# Covering a mixed strand-and-loop face on a phage head closure protein

The binder covers one face of the target, a run of strands bordered by a short loop. The face is chemically mixed: greasy side chains sit among acids, bases and neutral polar groups. The target is a phage head closure protein from Bacteroidales, one of the proteins that seal the filled capsid where the tail joins.

Target sequence: MRAGQLNEHIVFQELITTISETGAQRREYQDVLSIKAKRKKITTAIGDGEEAKEAFIGNTVIFQCRKYPEINEDMRIRWQGRTYGITLLDYQREDNTYIITCSKINK

The binder is a nanobody, which reaches its target mainly through three loops, CDR1, CDR2 and CDR3. Residues in both chains are numbered sequentially along the sequence shown.

Starting binder: QVQLVESGGGLVQAEGSLRLSCLVSGDVPNLNLMGWYRQAPGKQREFVARILLNGRTLYADSVRGRFTISKDNSKKTLYLQMGSLQPEDTAVYYCRLDDYDEYWGQGTQVTVSS

In silico complex, binder last:
């Protein structure tokens, strides 16, 4: 079965500094990796669940993807037309993956 | 169904050059995560080079300046031009393609004589 058919497609970005002919620096995020990831459900606890749901809805998304050596916490993730900052990069030794907690970046 | 076939390895004298090729066959929707790794006897497999979406290349420190990675998307082929080879570069070289699942070639032996 192709479990990948349920996977999300995410793009990692890194901040690239370029230098013009005059020596001026330009800094911009550029897409560097485009990979498949699973979106993880966020489970709320009884009692605090409604507040926790509101805290996670619209602002937080969690992905799981294969570990790549260039992935780091300073990167951003672009997904479904929106940009996310990485807040936690959690390595899973058992299957050599990252679980990545991301927060949406407001303009 | 997806297969990676490396070629171009062999025996070469120190300071010599080799060009490795990796042909990707099969129906793969995303080829943008290709790279080279190597494994010397008794060591862990280590990263050598990767080409990224924006055309940037990444190299291990040990090969920067001597190796050049490139890709021909129309031929589904990844290349590694290796120059200024040293005995320490002796290893089995593997092509890797990531599309959530990890795909590896069988490896090609590169042996650099001193």
């Amino acid at each position: 079965m192709r479990a990948g058919q349920l996977n999300e497609h995410i793009v990692f970005q890194e901040l690239i500094t370029t230098i013009s002919e005059t020596g001026a620096q330009r800094r911009e995020y550029q897409d560097v990796l485009s990979i498949k990831a699973k979106r993880k459900k966020i489970t709320t606890a009884i009692g605090d669940g409604e507040e926790a749901k509101e805290a996670f809805i619209g602002n937080t998304v969690i992905f799981q993807c294969r570990k790549y050596p260039e992935i780091n916490e300073d990167m951003r993730i672009r997904w479904q037309g929106r940009t996310y900052g990485i807040t936690l990069l959690d390595y899973q030794r058992e299957d050599n993956t990252y679980i990545i907690t991301c927060s949406k970046i407001n303009k | 169904q997806v297969q990676l076939v490396e070629s171009g390895g062999g025996l070469v004298q120190a300071e010599g050059s080799l060009r490795l090729s990796c042909l990707v066959s099969g129906d793969v929707p995303n080829l943008n995560l290709m790279g080279w790794y190597r494994q010397a006897p008794g060591k862990q497999r280590e990263f050598v080079a990767r080409i990224l979406l924006n055309g940037r290349t990444l190299y291990a420190d040990s090969v920067r300046g001597r190796f050049t990675i490139s890709k021909d998307n129309s031929k589904k082929t990844l290349y590694l031009q290796m120059g200024s080879l040293q005995p320490e570069d002796t290893a089995v070289y593997y092509c890797r393609l990531d599309d959530y699942d990890e795909y590896w070639g069988q490896g090609t032996q590169v042996t650099v004589s001193s």

On the target, the strands contribute H9, E14, I16, Q30, D31, V32, L33, S34, K36 and R66, and the loop contributes Y68, P69 and E70. Every structure and outcome described here was computed, not measured, so an experiment could disagree. Each variant was compared with the incumbent, the design to beat at that moment, and replaced it only if predicted to bind better. The starting design was the first incumbent, and the model could not place it reliably on the target, so its contacts were unknown.

## The middle of CDR2 and the neighboring loops

The first variant carried two substitutions, L52I in CDR2 and E102K in CDR3. Neither old residue had a dependable modelled contact. Binding-wise, the L52I and E102K variant was predicted to be impaired, and the incumbent stayed. The new side chains could not be placed either. E102K turned an acid into a base on a surface that holds K36 and R66, so like charges may have met, but the pair was never separated.

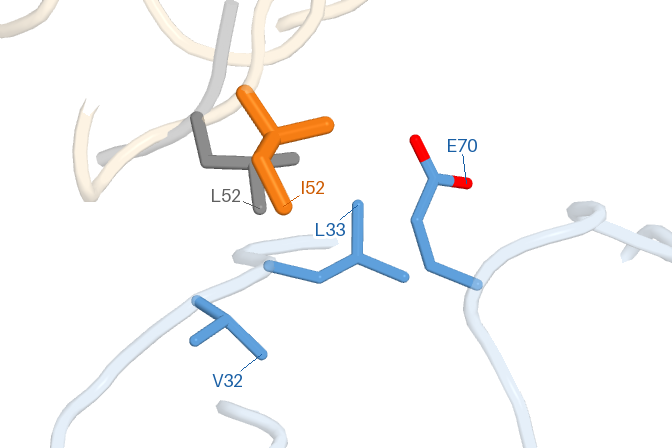
Close-up of L52I, with the old side chain in gray, the new one in orange and target residues V32, L33 and E70 in blue. Only one of the repeated predictions is pictured each time, with dashes for its possible hydrogen bonds; the discussion ignores those that don't recur across predictions.

The next variant combined P29D in CDR1 with L53F in CDR2, again starting from residues without a reliable placement. Versus the incumbent, it was probably the weaker binder, by the model's estimate, and it was dropped. No dependable pose emerged, so the contacts cannot explain the result or divide it between the two substitutions.

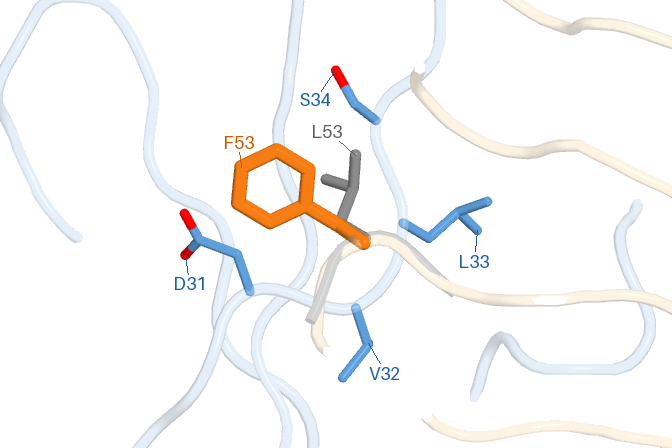
Close-up of L53F with target residues D31, V32, L33 and S34.

L58R changed a single residue late in CDR2, where the old leucine had no trustworthy contact. The model estimated that L58R boosted binding, and the variant became the incumbent. R58 now came lightly near the target's P69 and E70. Its positive charge suits acidic E70, a plausible though partial reason given so slight a contact.

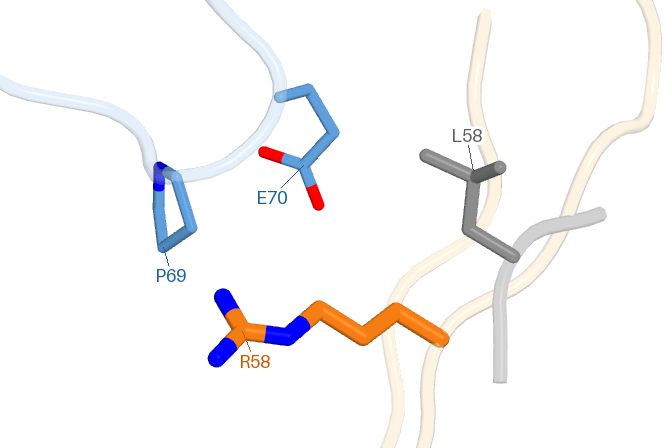
Close-up of L58R with target residues P69 and E70.

With this incumbent the model could place the binder, and L52 was seen resting against the target's V32 and E70. L52F replaced it with an aromatic ring. As a result of L52F, predicted affinity decreased, and the incumbent stayed. The reliable placement was lost. Phenylalanine is larger than leucine and may not have fitted the space.

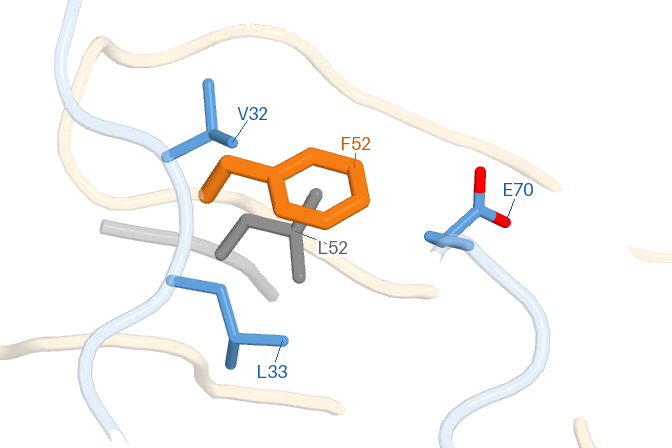
Close-up of L52F with target residues V32, L33 and E70.

R58Q returned to the residue lying lightly near P69 and E70, exchanging arginine for a neutral polar side chain. Consequence of R58Q: weakened binding, by prediction, and the incumbent kept its place. Q58 had no dependable contact. Glutamine lacks the positive charge that could have drawn R58 toward E70.

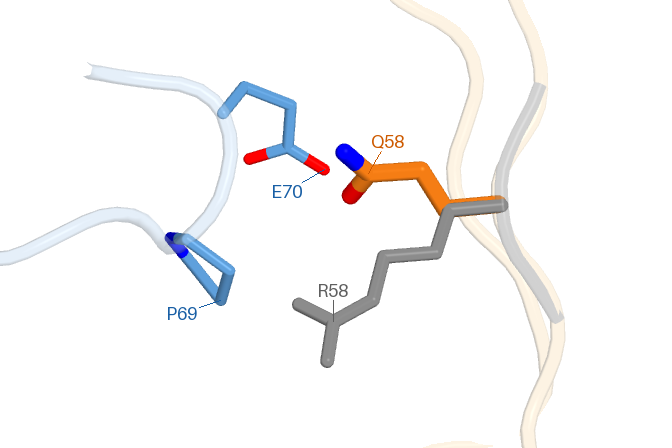
Close-up of R58Q, the variant laid onto the earlier design's pose, with target residues P69 and E70.

## The CDR2 tip, CDR1 and the acidic end of CDR3

N54D and D101A were made together. At the CDR2 tip, N54 hydrogen-bonded to the target's Q30 and lay against V32; in CDR3, D101 made only slight contact with A3. Binding-wise, the N54D and D101A variant was predicted to be badly impaired, and it was not carried forward. Neither new residue could be placed with confidence. Losing N54's neutral amide may have cost the pairing with Q30, but D101A changed too, so the blame remains shared.

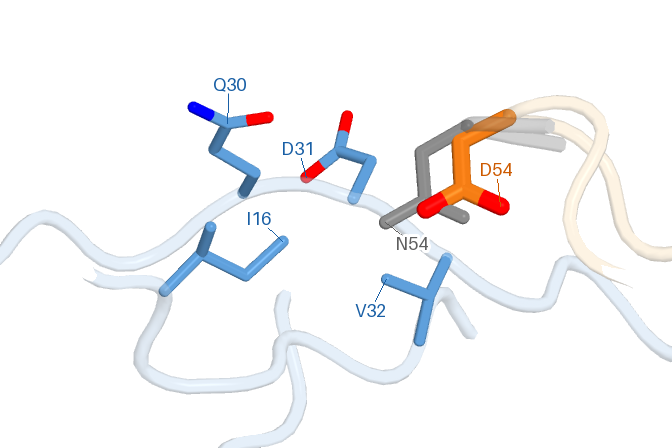
Close-up of N54D with target residues I16, Q30, D31 and V32.

The next variant joined L33W in CDR1 with R50K in CDR2. The binder's L33 sat against the target's own L33 and Y68, while R50 formed a salt bridge with E70. Versus the incumbent, this variant was probably the weaker binder, according to the prediction, and the incumbent stayed. The pose was no longer dependable. R50K kept the positive charge, whereas L33W added much bulk, which may have disturbed a close fit; the pair leaves this open.

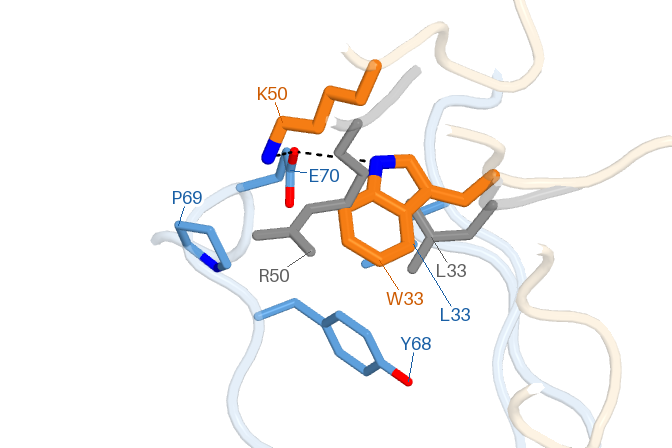
Close-up of L33W and R50K with target residues L33, Y68, P69 and E70.

## Where CDR2 meets E70 and CDR3 meets K36

R58P and Y100K were made together. R58 lay lightly near P69 and E70, and Y100 rested against the target's K36. The model estimated that R58P with Y100K boosted binding, and the variant became the incumbent. P58 now sat against E70, while K100 only grazed K36. The whole pose shifted: R50 gained contact with Y68, and N54 settled against Q30 and added a backbone-to-backbone hydrogen bond with D31. In exchange, N32 lost its hydrogen bond to the S34 backbone and its contact with that residue, and the binder's L33 let go of Y68. Two like charges at K100 and K36 would not be expected to help, so the gain more likely came from the resettled CDR2.

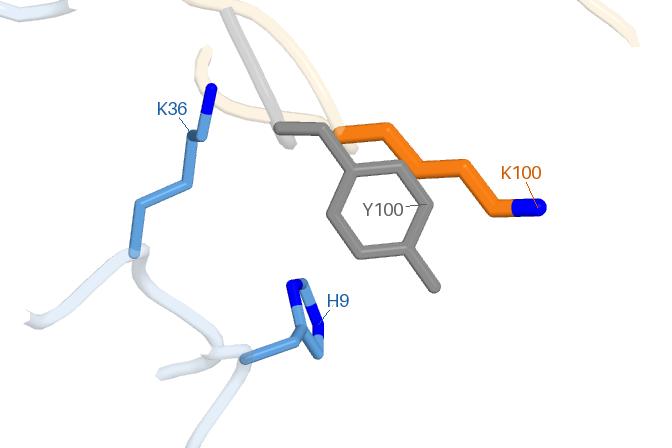
Close-up of Y100K with target residues H9 and K36.

N54D was then tried with K100Y, which put tyrosine back in CDR3. N54 held Q30 by a hydrogen bond and close contact, and D31 through the backbone; K100 was only slightly in touch with K36. As a result of N54D and K100Y, predicted affinity decreased sharply, and the incumbent stayed. Neither new residue had a reliable placement. Loss of the N54 amide is again a reasonable suspect, since N54D had also done badly beside a different partner, but it was never tested alone.

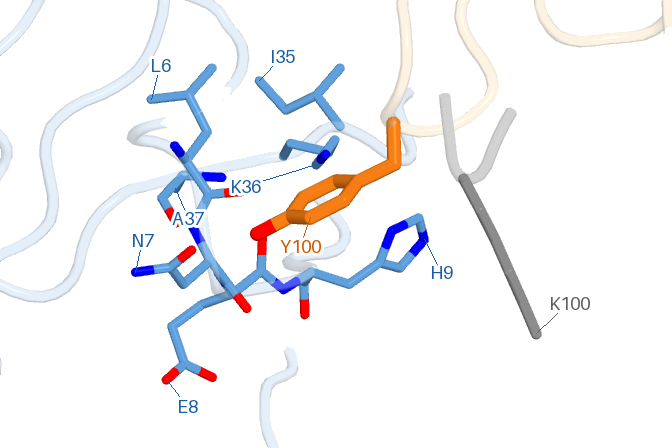
Close-up of K100Y, the variant laid onto the earlier design's pose, with target residues L6, N7, E8, H9, I35, K36 and A37.

P58S and K100E changed the same two positions once more. P58 lay against E70, and K100 was in faint contact with K36. Consequence of P58S and K100E: much strengthened binding, by prediction, and the variant became the incumbent. S58 kept its contact with E70 and added a hydrogen bond to it, while the backbone of E100 hydrogen-bonded to K36. K100E also replaced a like charge near K36 with an opposite one, which probably suited the site better. The separate shares of the two substitutions are unknown.

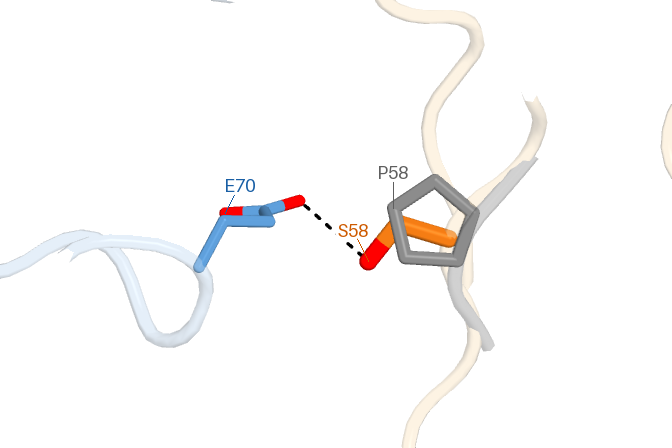
Close-up of P58S with target residue E70.

## CDR1, the CDR2 tip and the CDR3 loop

L33I was a single substitution in CDR1, where the binder's L33 sat against the target's L33 and S34. Binding-wise, the L33I variant was predicted to be severely impaired, and the incumbent stayed. I33 touched the target's L33 and Y68 instead. N32 regained its hydrogen bond to the S34 backbone and its contact there, and D98 formed a salt bridge with R66. However, F47 lost P69, R50 lost Y68, and L52 lost the target's L33. Isoleucine is as greasy as leucine but branches differently, so shape may matter here; the contacts do not fully account for so large a drop.

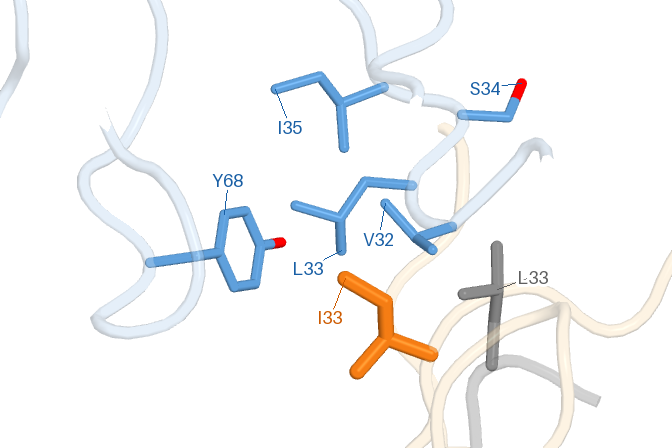
Close-up of L33I with target residues V32, L33, S34, I35 and Y68.

R56Y in CDR2 was paired with D99L in CDR3. R56 made a salt bridge with E14 and lay against I16, while D99 came only slightly near H9. Versus the incumbent, this variant was probably a far weaker binder, on the model's reckoning, and it was set aside. Neither new side chain was placed dependably. Tyrosine has no positive charge to offer E14, a likely cost, though D99L may have contributed.

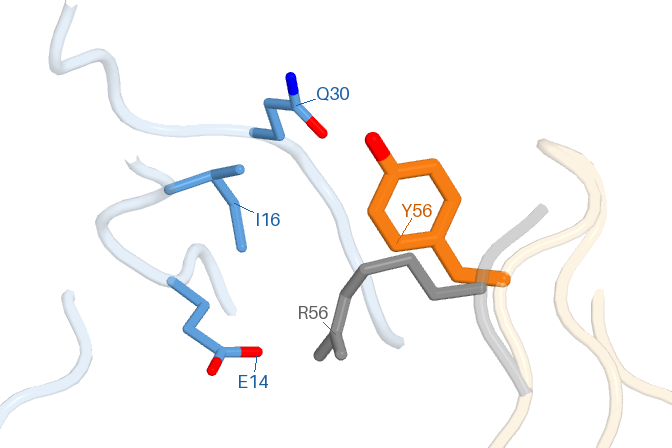
Close-up of R56Y, the variant laid onto the earlier design's pose, with target residues E14, I16 and Q30.

L53N and N54K altered neighbors at the CDR2 tip. L53 nestled against D31, V32, L33 and S34 of the target and shared a backbone-to-backbone hydrogen bond with V32. N54 made its hydrogen bond and close contact with Q30, plus its backbone bond to D31. The model estimated that L53N with N54K greatly diminished binding, and the incumbent stayed. The confident placement disappeared. L53N put a polar group where a greasy one had met V32 and L33, which may have hurt, but N54K cannot be excluded.

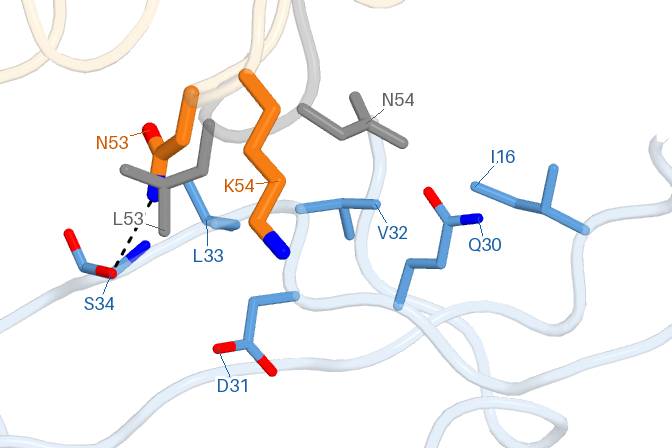
Close-up of L53N and N54K with target residues I16, Q30, D31, V32, L33 and S34.

D99G tested CDR3 alone, at the residue with only slight contact to H9. As a result of D99G, predicted affinity decreased greatly, and the incumbent stayed. G99 gained a backbone-to-backbone hydrogen bond with K36, N32 regained both its S34 contacts, and the binder's L33 moved from S34 to Y68. F47 lost P69, and R50 lost Y68. Glycine removed the acidic side chain, which may matter more than its light contact suggests; the contacts alone do not explain the size of the loss.

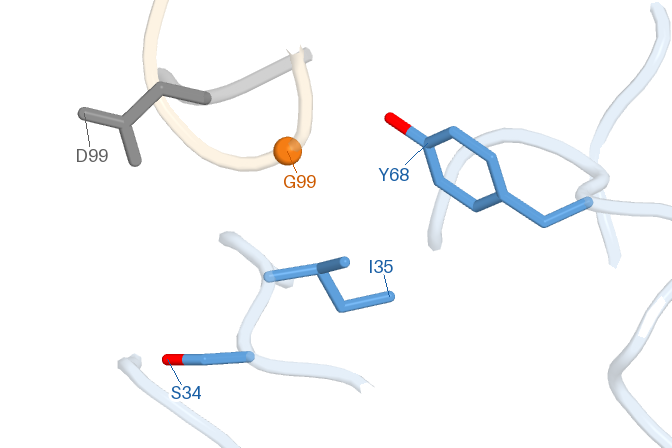
Close-up of D99G, the old binder laid onto the new pose, with target residues S34, I35 and Y68.

## The center and far edge of CDR2

L52Y was combined with G55D. L52 rested against V32, L33 and E70 of the target, while G55 had no lasting contact. Consequence of L52Y and G55D: much weakened binding, by prediction, and the incumbent stayed. Y52 still met V32 and E70, and its side chain hydrogen-bonded to both E70 and the P69 backbone. Yet the pose shifted: N32 returned to S34, the binder's L33 moved from S34 to P69, F47 lost P69, and R50 lost Y68. The larger tyrosine may have pushed the loop out of place, although G55D, still without lasting contact, could also have played a part.

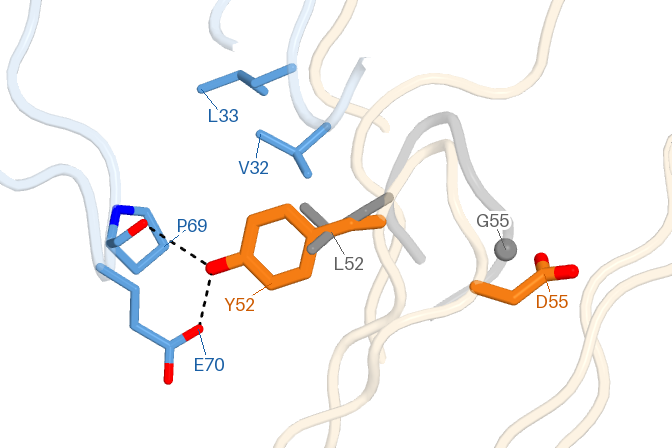
Close-up of L52Y and G55D with target residues V32, L33, P69 and E70.

N54L and S58T were made together. N54 held Q30 and D31 as before, and S58 both touched E70 and hydrogen-bonded to it. Binding-wise, the N54L and S58T variant was predicted to be severely impaired, and the incumbent stayed. Neither new residue could be placed reliably. Leucine's side chain cannot hydrogen-bond to Q30, a likely loss, while threonine keeps serine's hydroxyl but adds bulk. Their effects were not separated.

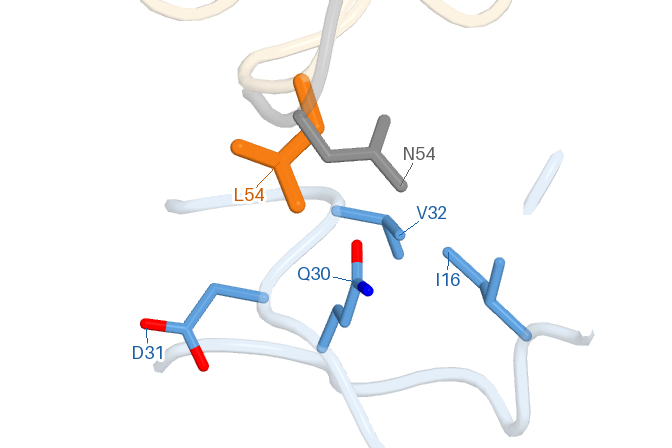
Close-up of N54L with target residues I16, Q30, D31 and V32.

## The design that came through

The last incumbent, created by P58S and K100E, was the best design overall and was predicted to bind far better than the start. It differs from the starting binder at two positions, L58S and Y100E, and its modelled interface is confident.

Final binder: QVQLVESGGGLVQAEGSLRLSCLVSGDVPNLNLMGWYRQAPGKQREFVARILLNGRTSYADSVRGRFTISKDNSKKTLYLQMGSLQPEDTAVYYCRLDDEDEYWGQGTQVTVSS

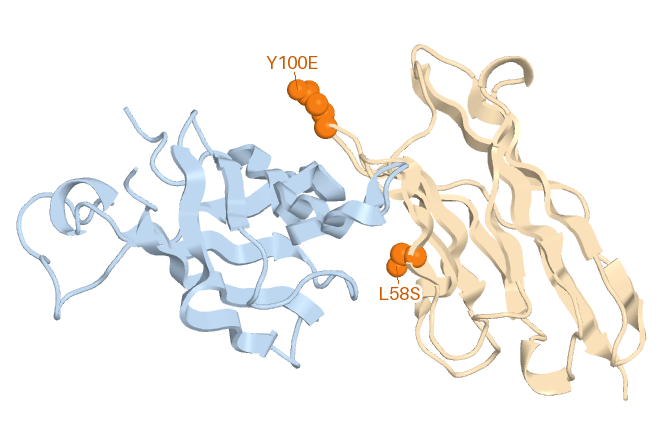
The whole final complex, with the target in pale blue, the binder in pale orange and the side chains that differ from the start as orange spheres.

## What this target wants from a binder

The predictions favor a binder that leads with CDR2. L52 and L53 cover the greasy V32 and L33, and every replacement tried at either position was predicted to be worse. Only L52F was tested alone, so it is the clearest warning against bulk there. At position 54, keep the neutral amide facing Q30: aspartate, lysine and leucine all accompanied large predicted losses, though always beside another substitution. R56 suits E14 and I16, and R50 suits E70 and Y68; their replacements also did poorly, but only in pairs.

Position 58 should answer E70. Arginine beat both leucine and glutamine, yet the best design used serine, a small polar residue that hydrogen-bonds to the acid. Positive charge therefore helped in one setting without being essential.

In CDR1, the binder's L33 should stay leucine, since even isoleucine alone was costly. In CDR3, acids suit the basic K36 and R66: D101 and E102 form salt bridges with them, and E100 is the favored choice near K36. D99 deserves protection despite its faint contact. D98 and R96 both hydrogen-bond to Y68, but neither was varied.

Finally, judge the whole pose, not one new bond. L33I, D99G and the L52Y variant each gained hydrogen bonds, yet all lost the F47 contact with P69 and the R50 contact with Y68, and all were predicted to bind far more weakly.